Remodelling a Minibinder Against a DinB-like Protein

The starting design was a 74-residue minibinder that sat against a helix and the adjoining loop of its target, a bacterial DinB-like domain-containing protein.

Target sequence: MRELQQAGDDPWFLLKALSEAAGEVRRAFMGLDREALLRTGEGFDDAWCLLAIAVHLRDIEREMLGQFEAMLAFRDPAIPHVDMDTPPLHEGYLGEDEEEVLAEFHHLRQETSYLLWDISRREWERGGIHPYRGRITVLDLARDLYRHDLEHLWQVRRMADGLAKGRS

Starting design: VNRKIARRIIRRILQIANKEDLTPEEKFQEVLEYFKKNGYGEVLTPSQEEKLKKLLAENDYVTEDELFEIFEDD

Folding the sequences together gives this model.
């Protein structure tokens, strides 16, 4: 394991952080029943319920895994813009089982980790062409994914804390 | 190019390319759908697309190495 003092640009620290974030997401959903999962958030969260966040995280992870694969397998592929901050637009997610969705998110994160674990320092710098950002790297995309994890982890914790306080 | 990851993708394309019941155009469209399904976006240049179409049209069976040559082209 690399030294933590290199953490600012250290891909190994970032991969560890991604794994830890995925675990914290799963823990933040523990103990919530279906009714709690379907309750709409308030204020900044009023477009979300907890189930929508779980489905969103799984869907984003699947998309990001594909982007990592494309950037590693092809020379500077065009990569689509992924809207990481918008809830699912249609109600199809309401039929999904929370435990299955979160298990799928966890498995996809493990695939992402296996994919990126063995790549070289040079390969972390392989690029893709984003429609608005120009050339971005594998490292840039991994940082985006981690920021996304943290934003939704705080959202889940905020919403779950609101439910707990409403009960007590 | 990461050859381990590229080989995995190429083997999936190979499965499509060697289906017996599809026309060359249907094979090409299935490859595009495979890319879409996996979130790869537009990963082929126009030159690579033309080479892939030609390979599918001219061959009943396609090899892994033939696909590798297309994907390593600029």
């Amino acid at each position: 394991m690399r030294e933590l003092q290199q953490a600012g640009d250290d891909p190994w620290f970032l991969l560890k952080a991604l794994s830890e974030a995925a675990g914290e997401v799963r823990r933040a959903f523990m103990g919530l029943d279906r009714e709690a999962l379907l309750r709409t958030g308030e204020g900044f969260d009023d477009a979300w319920c907890l189930l929508a966040i779980a489905v969103h995280l799984r869907d984003i992870e699947r998309e990001m895994l594909g982007q990592f694969e494309a950037m590693l397998a092809f020379r500077d592929p065009a990569i689509p813009h992924v809207d990481m901050d918008t809830p699912p637009l249609h109600e199809g997610y309401l039929g999904e089982d929370e435990e299955e969705v979160l298990a799928e998110f966890h498995h996809l994160r493990q695939e992402t980790s296996y994919l990126l674990w063995d790549i070289s320092r040079r390969e972390w710098e392989r690029g893709g062409i984003h429609p608005y950002r120009g050339r971005i790297t594998v490292l840039d995309l991994a940082r985006d994914l981690y920021r996304h994890d943290l934003e939704h982890l705080w959202q889940v914790r905020r919403m779950a804390d609101g439910l707990a306080k409403g009960r007590s | 190019v990461n050859r381990k990851i590229a080989r995995r993708i190429i083997r999936r394309i190979l499965q499509i390319a060697n289906k017996e019941d599809l026309t060359p155009e249907e094979k090409f469209q299935e490859v595009l759908e495979y890319f879409k399904k996996n979130g790869y976006g537009e990963v082929l240049t126009p030159s690579q697309e033309e080479k892939l179409k030609k390979l599918l049209a001219e061959n009943d069976y396609v090899t892994e190495d033939e696909l590798f040559e297309i994907f390593e082209d600029d």

The binder's N-terminus and first helix lay against target Glu69, Leu72, Ala73 and Phe74. A binder loop carrying Tyr40 and Val43 covered neighbouring surface, and Phe71, in the binder's fourth helix, also met target Phe74. All structures and binding outcomes here were predicted from interface models, not measured.

1. Val43Trp replaced a binder loop residue that rested on target Phe74 and Pro77. Its predicted affinity trailed that of the starting sequence, which remained the working design. The variant could not be placed reliably, perhaps because the indole was too bulky for this site.

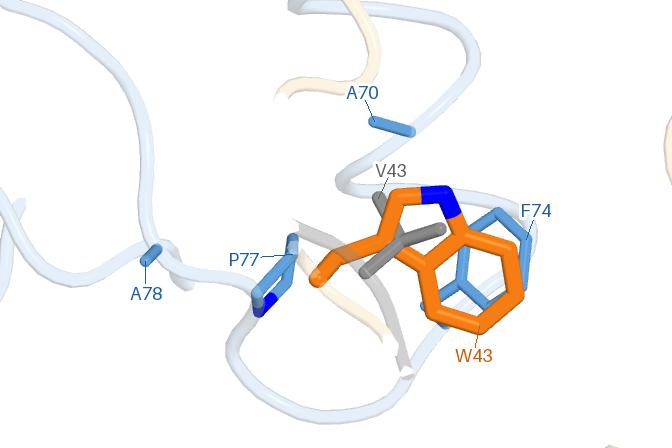
Val43Trp overlaid on the earlier pose, with the old side chain gray, the new one orange, and target Ala70, Phe74, Pro77 and Ala78 blue. These views use one predicted model apiece and draw its polar contacts as dashes; the text goes by what most predictions agree on, which may be fewer bonds.

2. Ile5Val shortened a first-helix side chain that touched target Glu69, Leu72 and Leu115. In silico it looked like an upgrade, and it was carried forward. Val5 kept only the contact with target Glu69, so the contacts did not explain the gain.

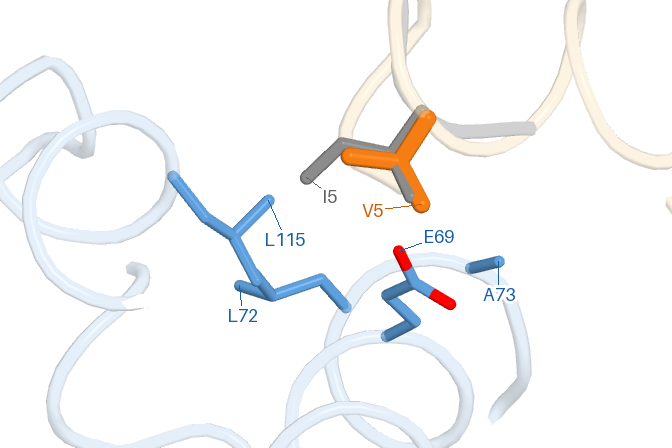
Ile5Val beside target Glu69, Leu72, Ala73 and Leu115.

3. Glu42Phe, Glu72Asp and Asp74Asn came together. Binder Glu42 had shared a backbone hydrogen bond with target Ala78, while the other two lacked steady partners. Predicted affinity rose sharply, and all three entered the working design. In a shifted pose, Phe42 covered target Ala70, Phe74 and Pro77, while Asp72 and Asn74 hydrogen-bonded to the backbone of target Arg75 and Asp76, respectively. Binder Val43 took over the bond to target Ala78, Ile10 reached target Phe74, and Tyr40 lost its hydrogen bond to target Glu69. Nonpolar burial and backbone recognition probably helped, but no replacement could be credited alone.

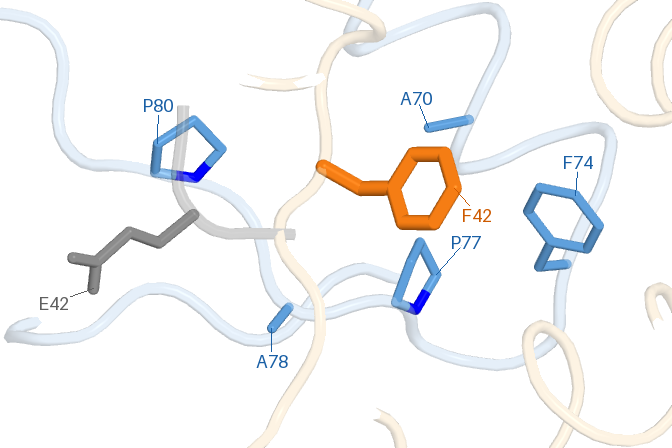
Glu42Phe in the new pose, among target Ala70, Phe74, Pro77, Ala78 and Pro80.

4. Ala6Arg, Phe42Tyr, Phe68Asp and Phe71Ser altered an alanine lying on target Ala73 and three rings gathered around target Phe74. If tested, this variant would be expected to finish far behind the working design. The pose moved, and although Arg6 bonded to the backbone of target Ala73, Tyr42 and Asp68 made no steady contact with target Phe74. Dismantling the aromatic cluster was a plausible cause.

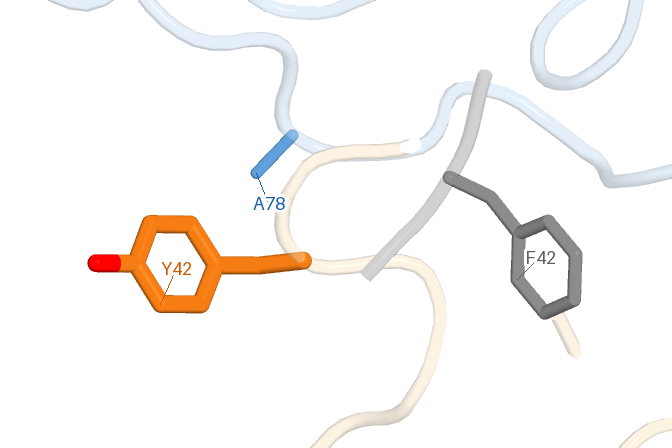
Phe42Tyr in the new pose, beside target Ala78.

5. Gly39Val added a side chain at a binder loop position with no lasting target contact. The computed call was weakened binding relative to the working design. Val39 reached target Gly66 and Tyr40 met target Glu63, but Val43 lost its packing and backbone bond with target Ala78. Glycine may have allowed a loop shape that branched valine resisted.

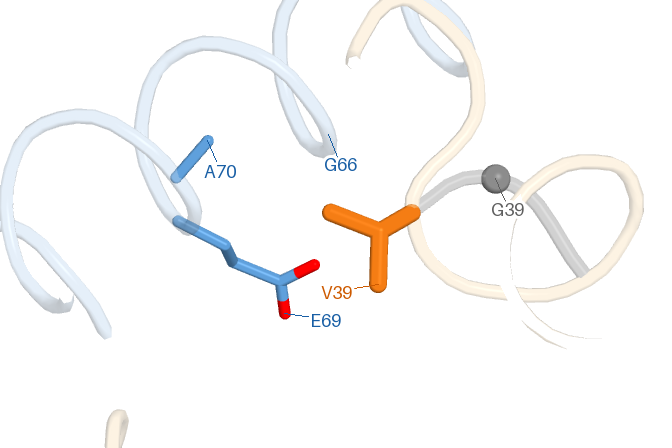
Gly39Val in the new pose, near target Gly66, Glu69 and Ala70.

6. Asn2Val replaced a residue that lay against target Leu72, bonded to its backbone, and hydrogen-bonded to target Glu123. Modelled binding was far weaker than in the working design. Val2 had no steady partner, and binder Val1 loosened from target Ala73, suggesting that asparagine had anchored the N-terminus.

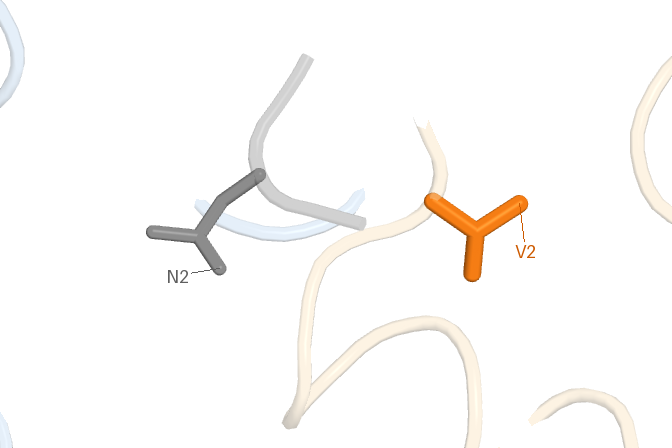
Asn2Val in the new pose, with no target residue close enough to draw.

7. Tyr40Pro replaced a loop residue that by then only grazed target Gly66 and Ala70. Its predicted affinity exceeded that of the working design, and it was kept. Pro40 grazed the same residues, so contacts offered no explanation, though proline might have stiffened the loop in a useful shape.

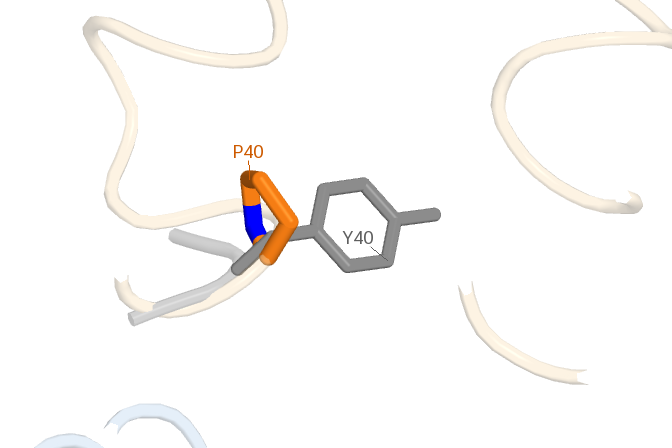
Tyr40Pro, with no target residue near enough to appear.

8. Ala6Gly removed the methyl group that rested on target Ala73. Computationally, it looked like a large downgrade. No dependable pose emerged. Glycine probably cost both a close nonpolar contact and some stability in the first helix.

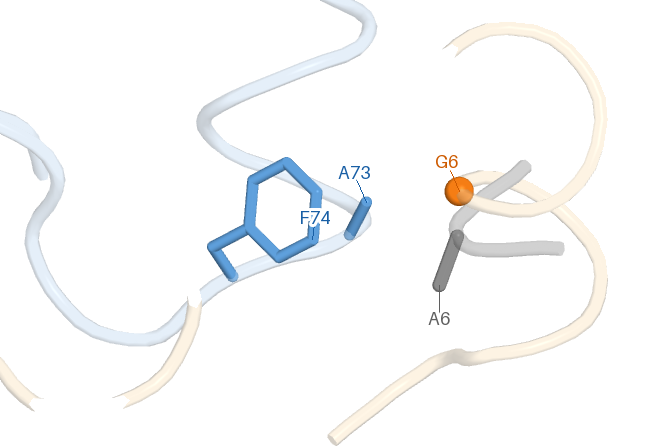
Ala6Gly beside target Ala73 and Phe74.

9. Val1His, Arg3Glu, Val43Met and Asp65Glu were combined. Binder Val1 had skimmed target Leu72, Ala73 and Arg126, Val43 had met target Ala78 and Pro80, and the others had no steady contacts. Predicted affinity went up, and all four were retained. Met43 preserved the backbone bond to target Ala78 and extended its packing to target Ile79, while the other three gained nothing. The longer, flexible side chain was a likely contributor, though it was not tried alone.

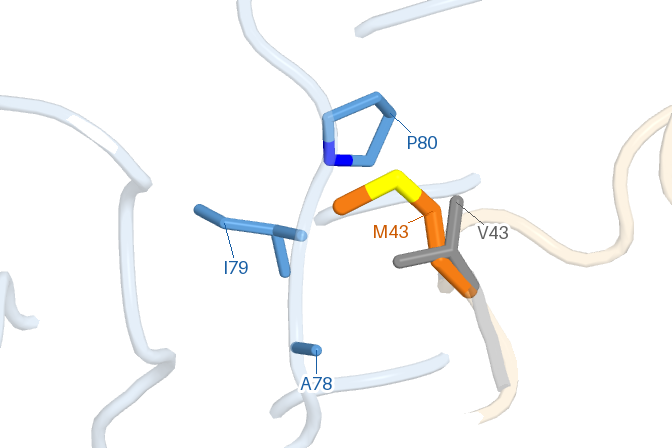
Val43Met against target Ala78, Ile79 and Pro80.

10. Asn2Phe put a ring in place of the asparagine bonded to target Leu72 and Glu123. The prediction placed it far behind the working design. Phe2 touched target Leu72, Glu123 and Arg126 but made none of the former hydrogen bonds. Broader packing apparently could not substitute for them.

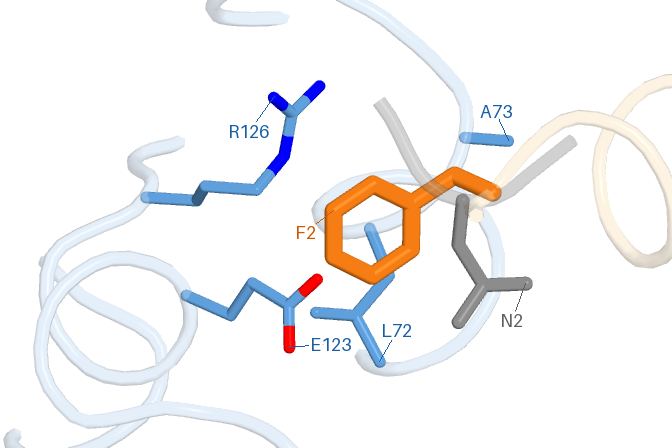
Asn2Phe among target Leu72, Ala73, Glu123 and Arg126.

11. Arg8His replaced the first-helix residue that formed a salt bridge with target Glu69. Binding was predicted to be greatly weakened. The model found no convincing placement, plausibly because histidine, shorter and mostly uncharged, could not sustain the ion pair.

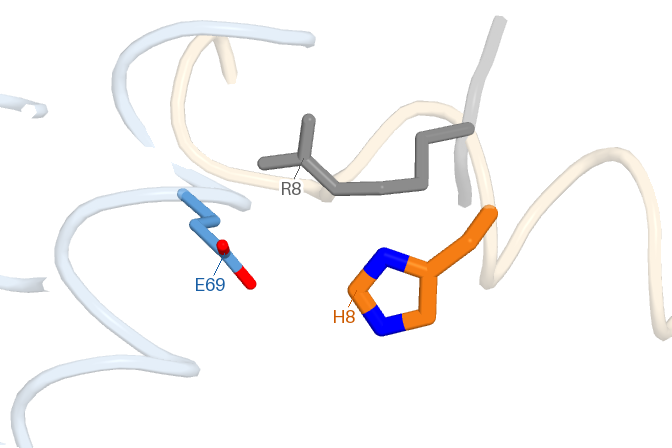
Arg8His overlaid on the earlier pose, beside target Glu69.

12. Ala6Val, Pro40Val and Phe68His changed the binder's contacts with target Ala73 and Phe74, along with the proline that skimmed target Gly66 and Ala70. The computed association was far weaker than in the working design. The pose was uncertain. Crowding at position 6, a looser loop or a more polar ring could each have contributed.

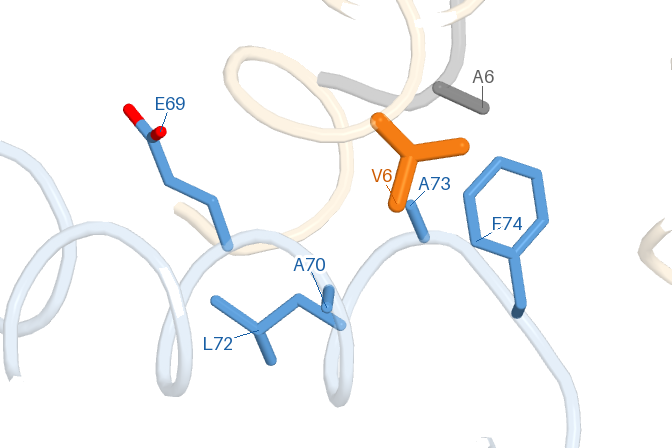
Ala6Val overlaid on the earlier pose, near target Glu69, Ala70, Leu72, Ala73 and Phe74.

13. Val5Phe, Met43Ser, Thr45Ala and Phe71Leu came next. Val5 had touched target Glu69, Met43 had lain along target Ala78 to Pro80, Thr45 had brushed target Ala78, and Phe71 had met target Phe74. Predicted affinity trailed the working design by a wide margin. Without a reliable pose, added bulk at position 5 and reduced packing at 43 and 71 remained only possible causes.

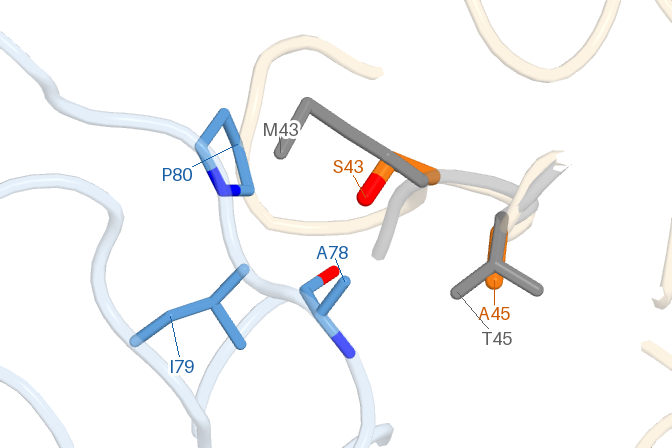
Met43Ser and Thr45Ala overlaid on the earlier pose, beside target Ala78, Ile79 and Pro80.

14. Phe42Gly removed the ring that covered target Ala70, Phe74 and Pro77. In silico this was a severe downgrade. The binder had no well-defined position, consistent with the ring serving as a central hydrophobic anchor, although extra loop flexibility may also have mattered.

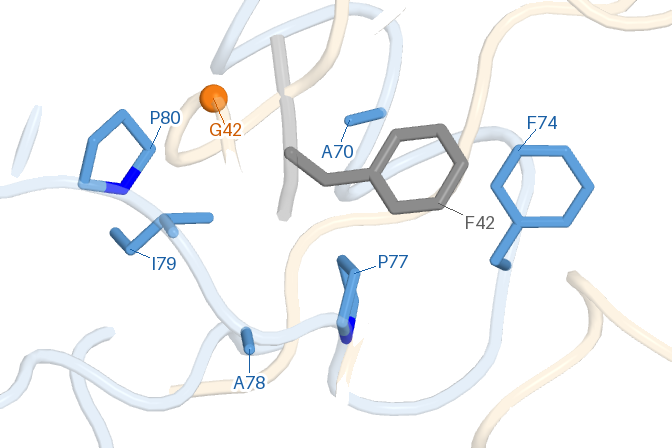
Phe42Gly overlaid on the earlier pose, with target residues including Ala70, Phe74 and Pro77.

15. Asn2Leu, Val5Arg, Ile9His and Met43Gly were made together. Asn2 had bonded to target Leu72 and Glu123, Val5 and Ile9 had touched target Glu69, Ile9 also target Phe74, and Met43 target Ala78 to Pro80. Predicted affinity fell steeply. No trustworthy pose remained, and the loss could not be apportioned, though replacing Asn2 alone had already been costly.

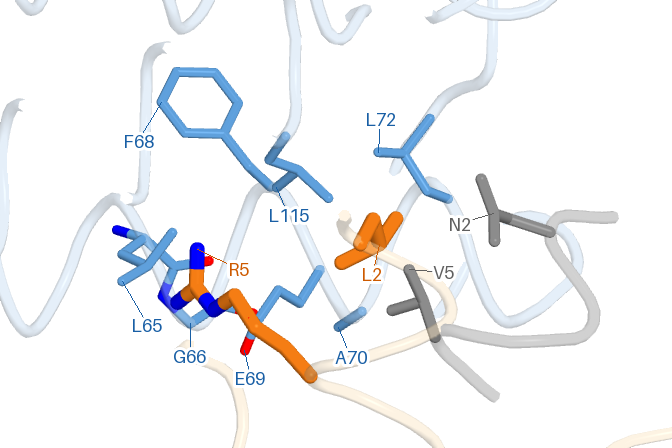
Asn2Leu and Val5Arg overlaid on the earlier pose, with target residues including Glu69, Leu72 and Leu115.

16. Asn2Asp exchanged the asparagine bonded to target Leu72 and Glu123 for an acid of similar shape. In a test, it would be expected to come out far behind the working design. Asp2 only brushed those residues. Its side chain lacked a hydrogen-bond donor, and its charge probably repelled target Glu123.

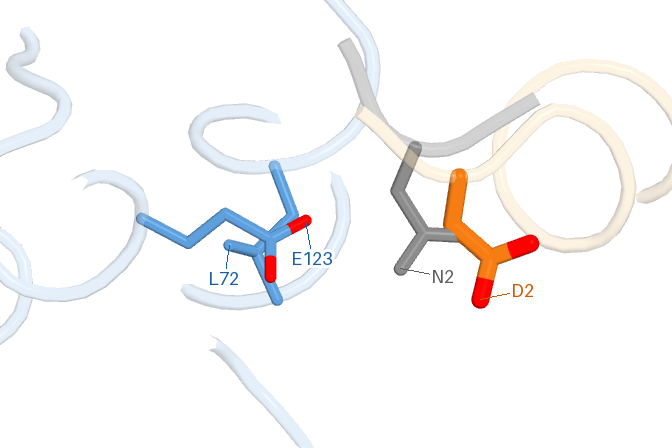
Asn2Asp beside target Leu72 and Glu123.

17. Asn2Arg, Val5Ala, Phe68Met and Phe71Trp altered the binder's links to target Leu72 and Glu123, its valine on target Glu69, and two rings on target Phe74. The computed verdict was much weaker binding. The pose was unresolved, so disruption of the N-terminal anchor could not be separated from that of the aromatic cluster.

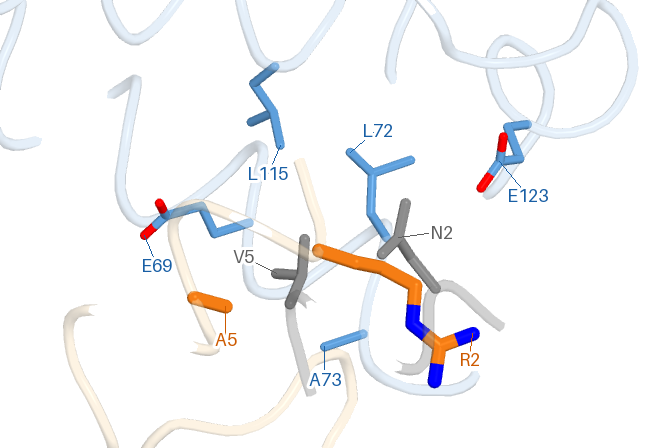
Asn2Arg and Val5Ala overlaid on the earlier pose, near target Glu69, Leu72, Ala73, Leu115 and Glu123.

18. Phe42Leu put an aliphatic side chain in place of the ring on target Ala70, Phe74 and Pro77. Modelled binding was far weaker than in the working design. Leu42 touched the same residues, so the contacts alone did not explain the loss. A broad, flat ring probably fitted this surface more closely.

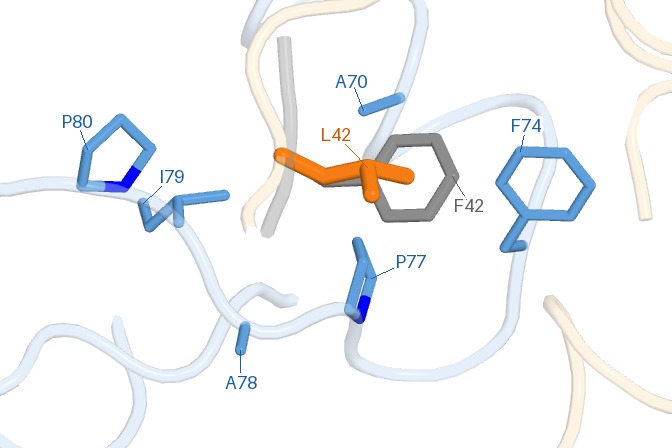
Phe42Leu with target residues including Ala70, Phe74 and Pro77.

The best design was variant 9, predicted to bind far better than the start and with a confidently modelled interface. It carried Val1His, Arg3Glu, Ile5Val, Tyr40Pro, Glu42Phe, Val43Met, Asp65Glu, Glu72Asp and Asp74Asn.

Final design: HNEKVARRIIRRILQIANKEDLTPEEKFQEVLEYFKKNGPGFMLTPSQEEKLKKLLAENDYVTEEELFEIFDDN

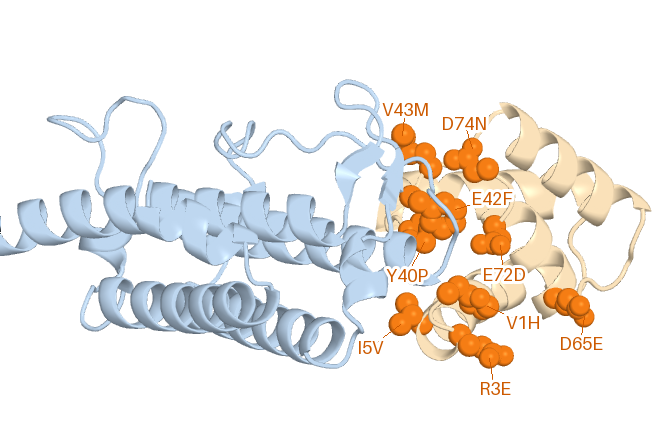
The final complex, with the target pale blue, the binder pale orange, and side chains that differ from the start as orange spheres.

The predictions favored a hydrophobic enclosure for target Phe74, built from binder Ile9, Ile10, Phe42, Phe68 and Phe71, with phenylalanine clearly preferred to leucine or glycine at 42. Near the N-terminus they favored Asn2 for hydrogen bonds to target Leu72 and Glu123, valine over isoleucine at 5, alanine at 6 against target Ala73, and Arg8 paired with target Glu69. In the binder loop, glycine suited position 39 and proline position 40. Binder Met43, Asp72 and Asn74 bonded to the backbone of the target loop, although each arrived alongside other replacements.

The predictions argued against nonpolar or acidic residues at binder position 2, glycine at 6, histidine at 8, valine at 39 and tryptophan at 43. Every variant that altered binder Phe68 or Phe71 also fared poorly, though neither was changed alone. Overall, they favored aromatic packing on the target's nonpolar patch, with hydrogen bonds and a salt bridge preserved around it.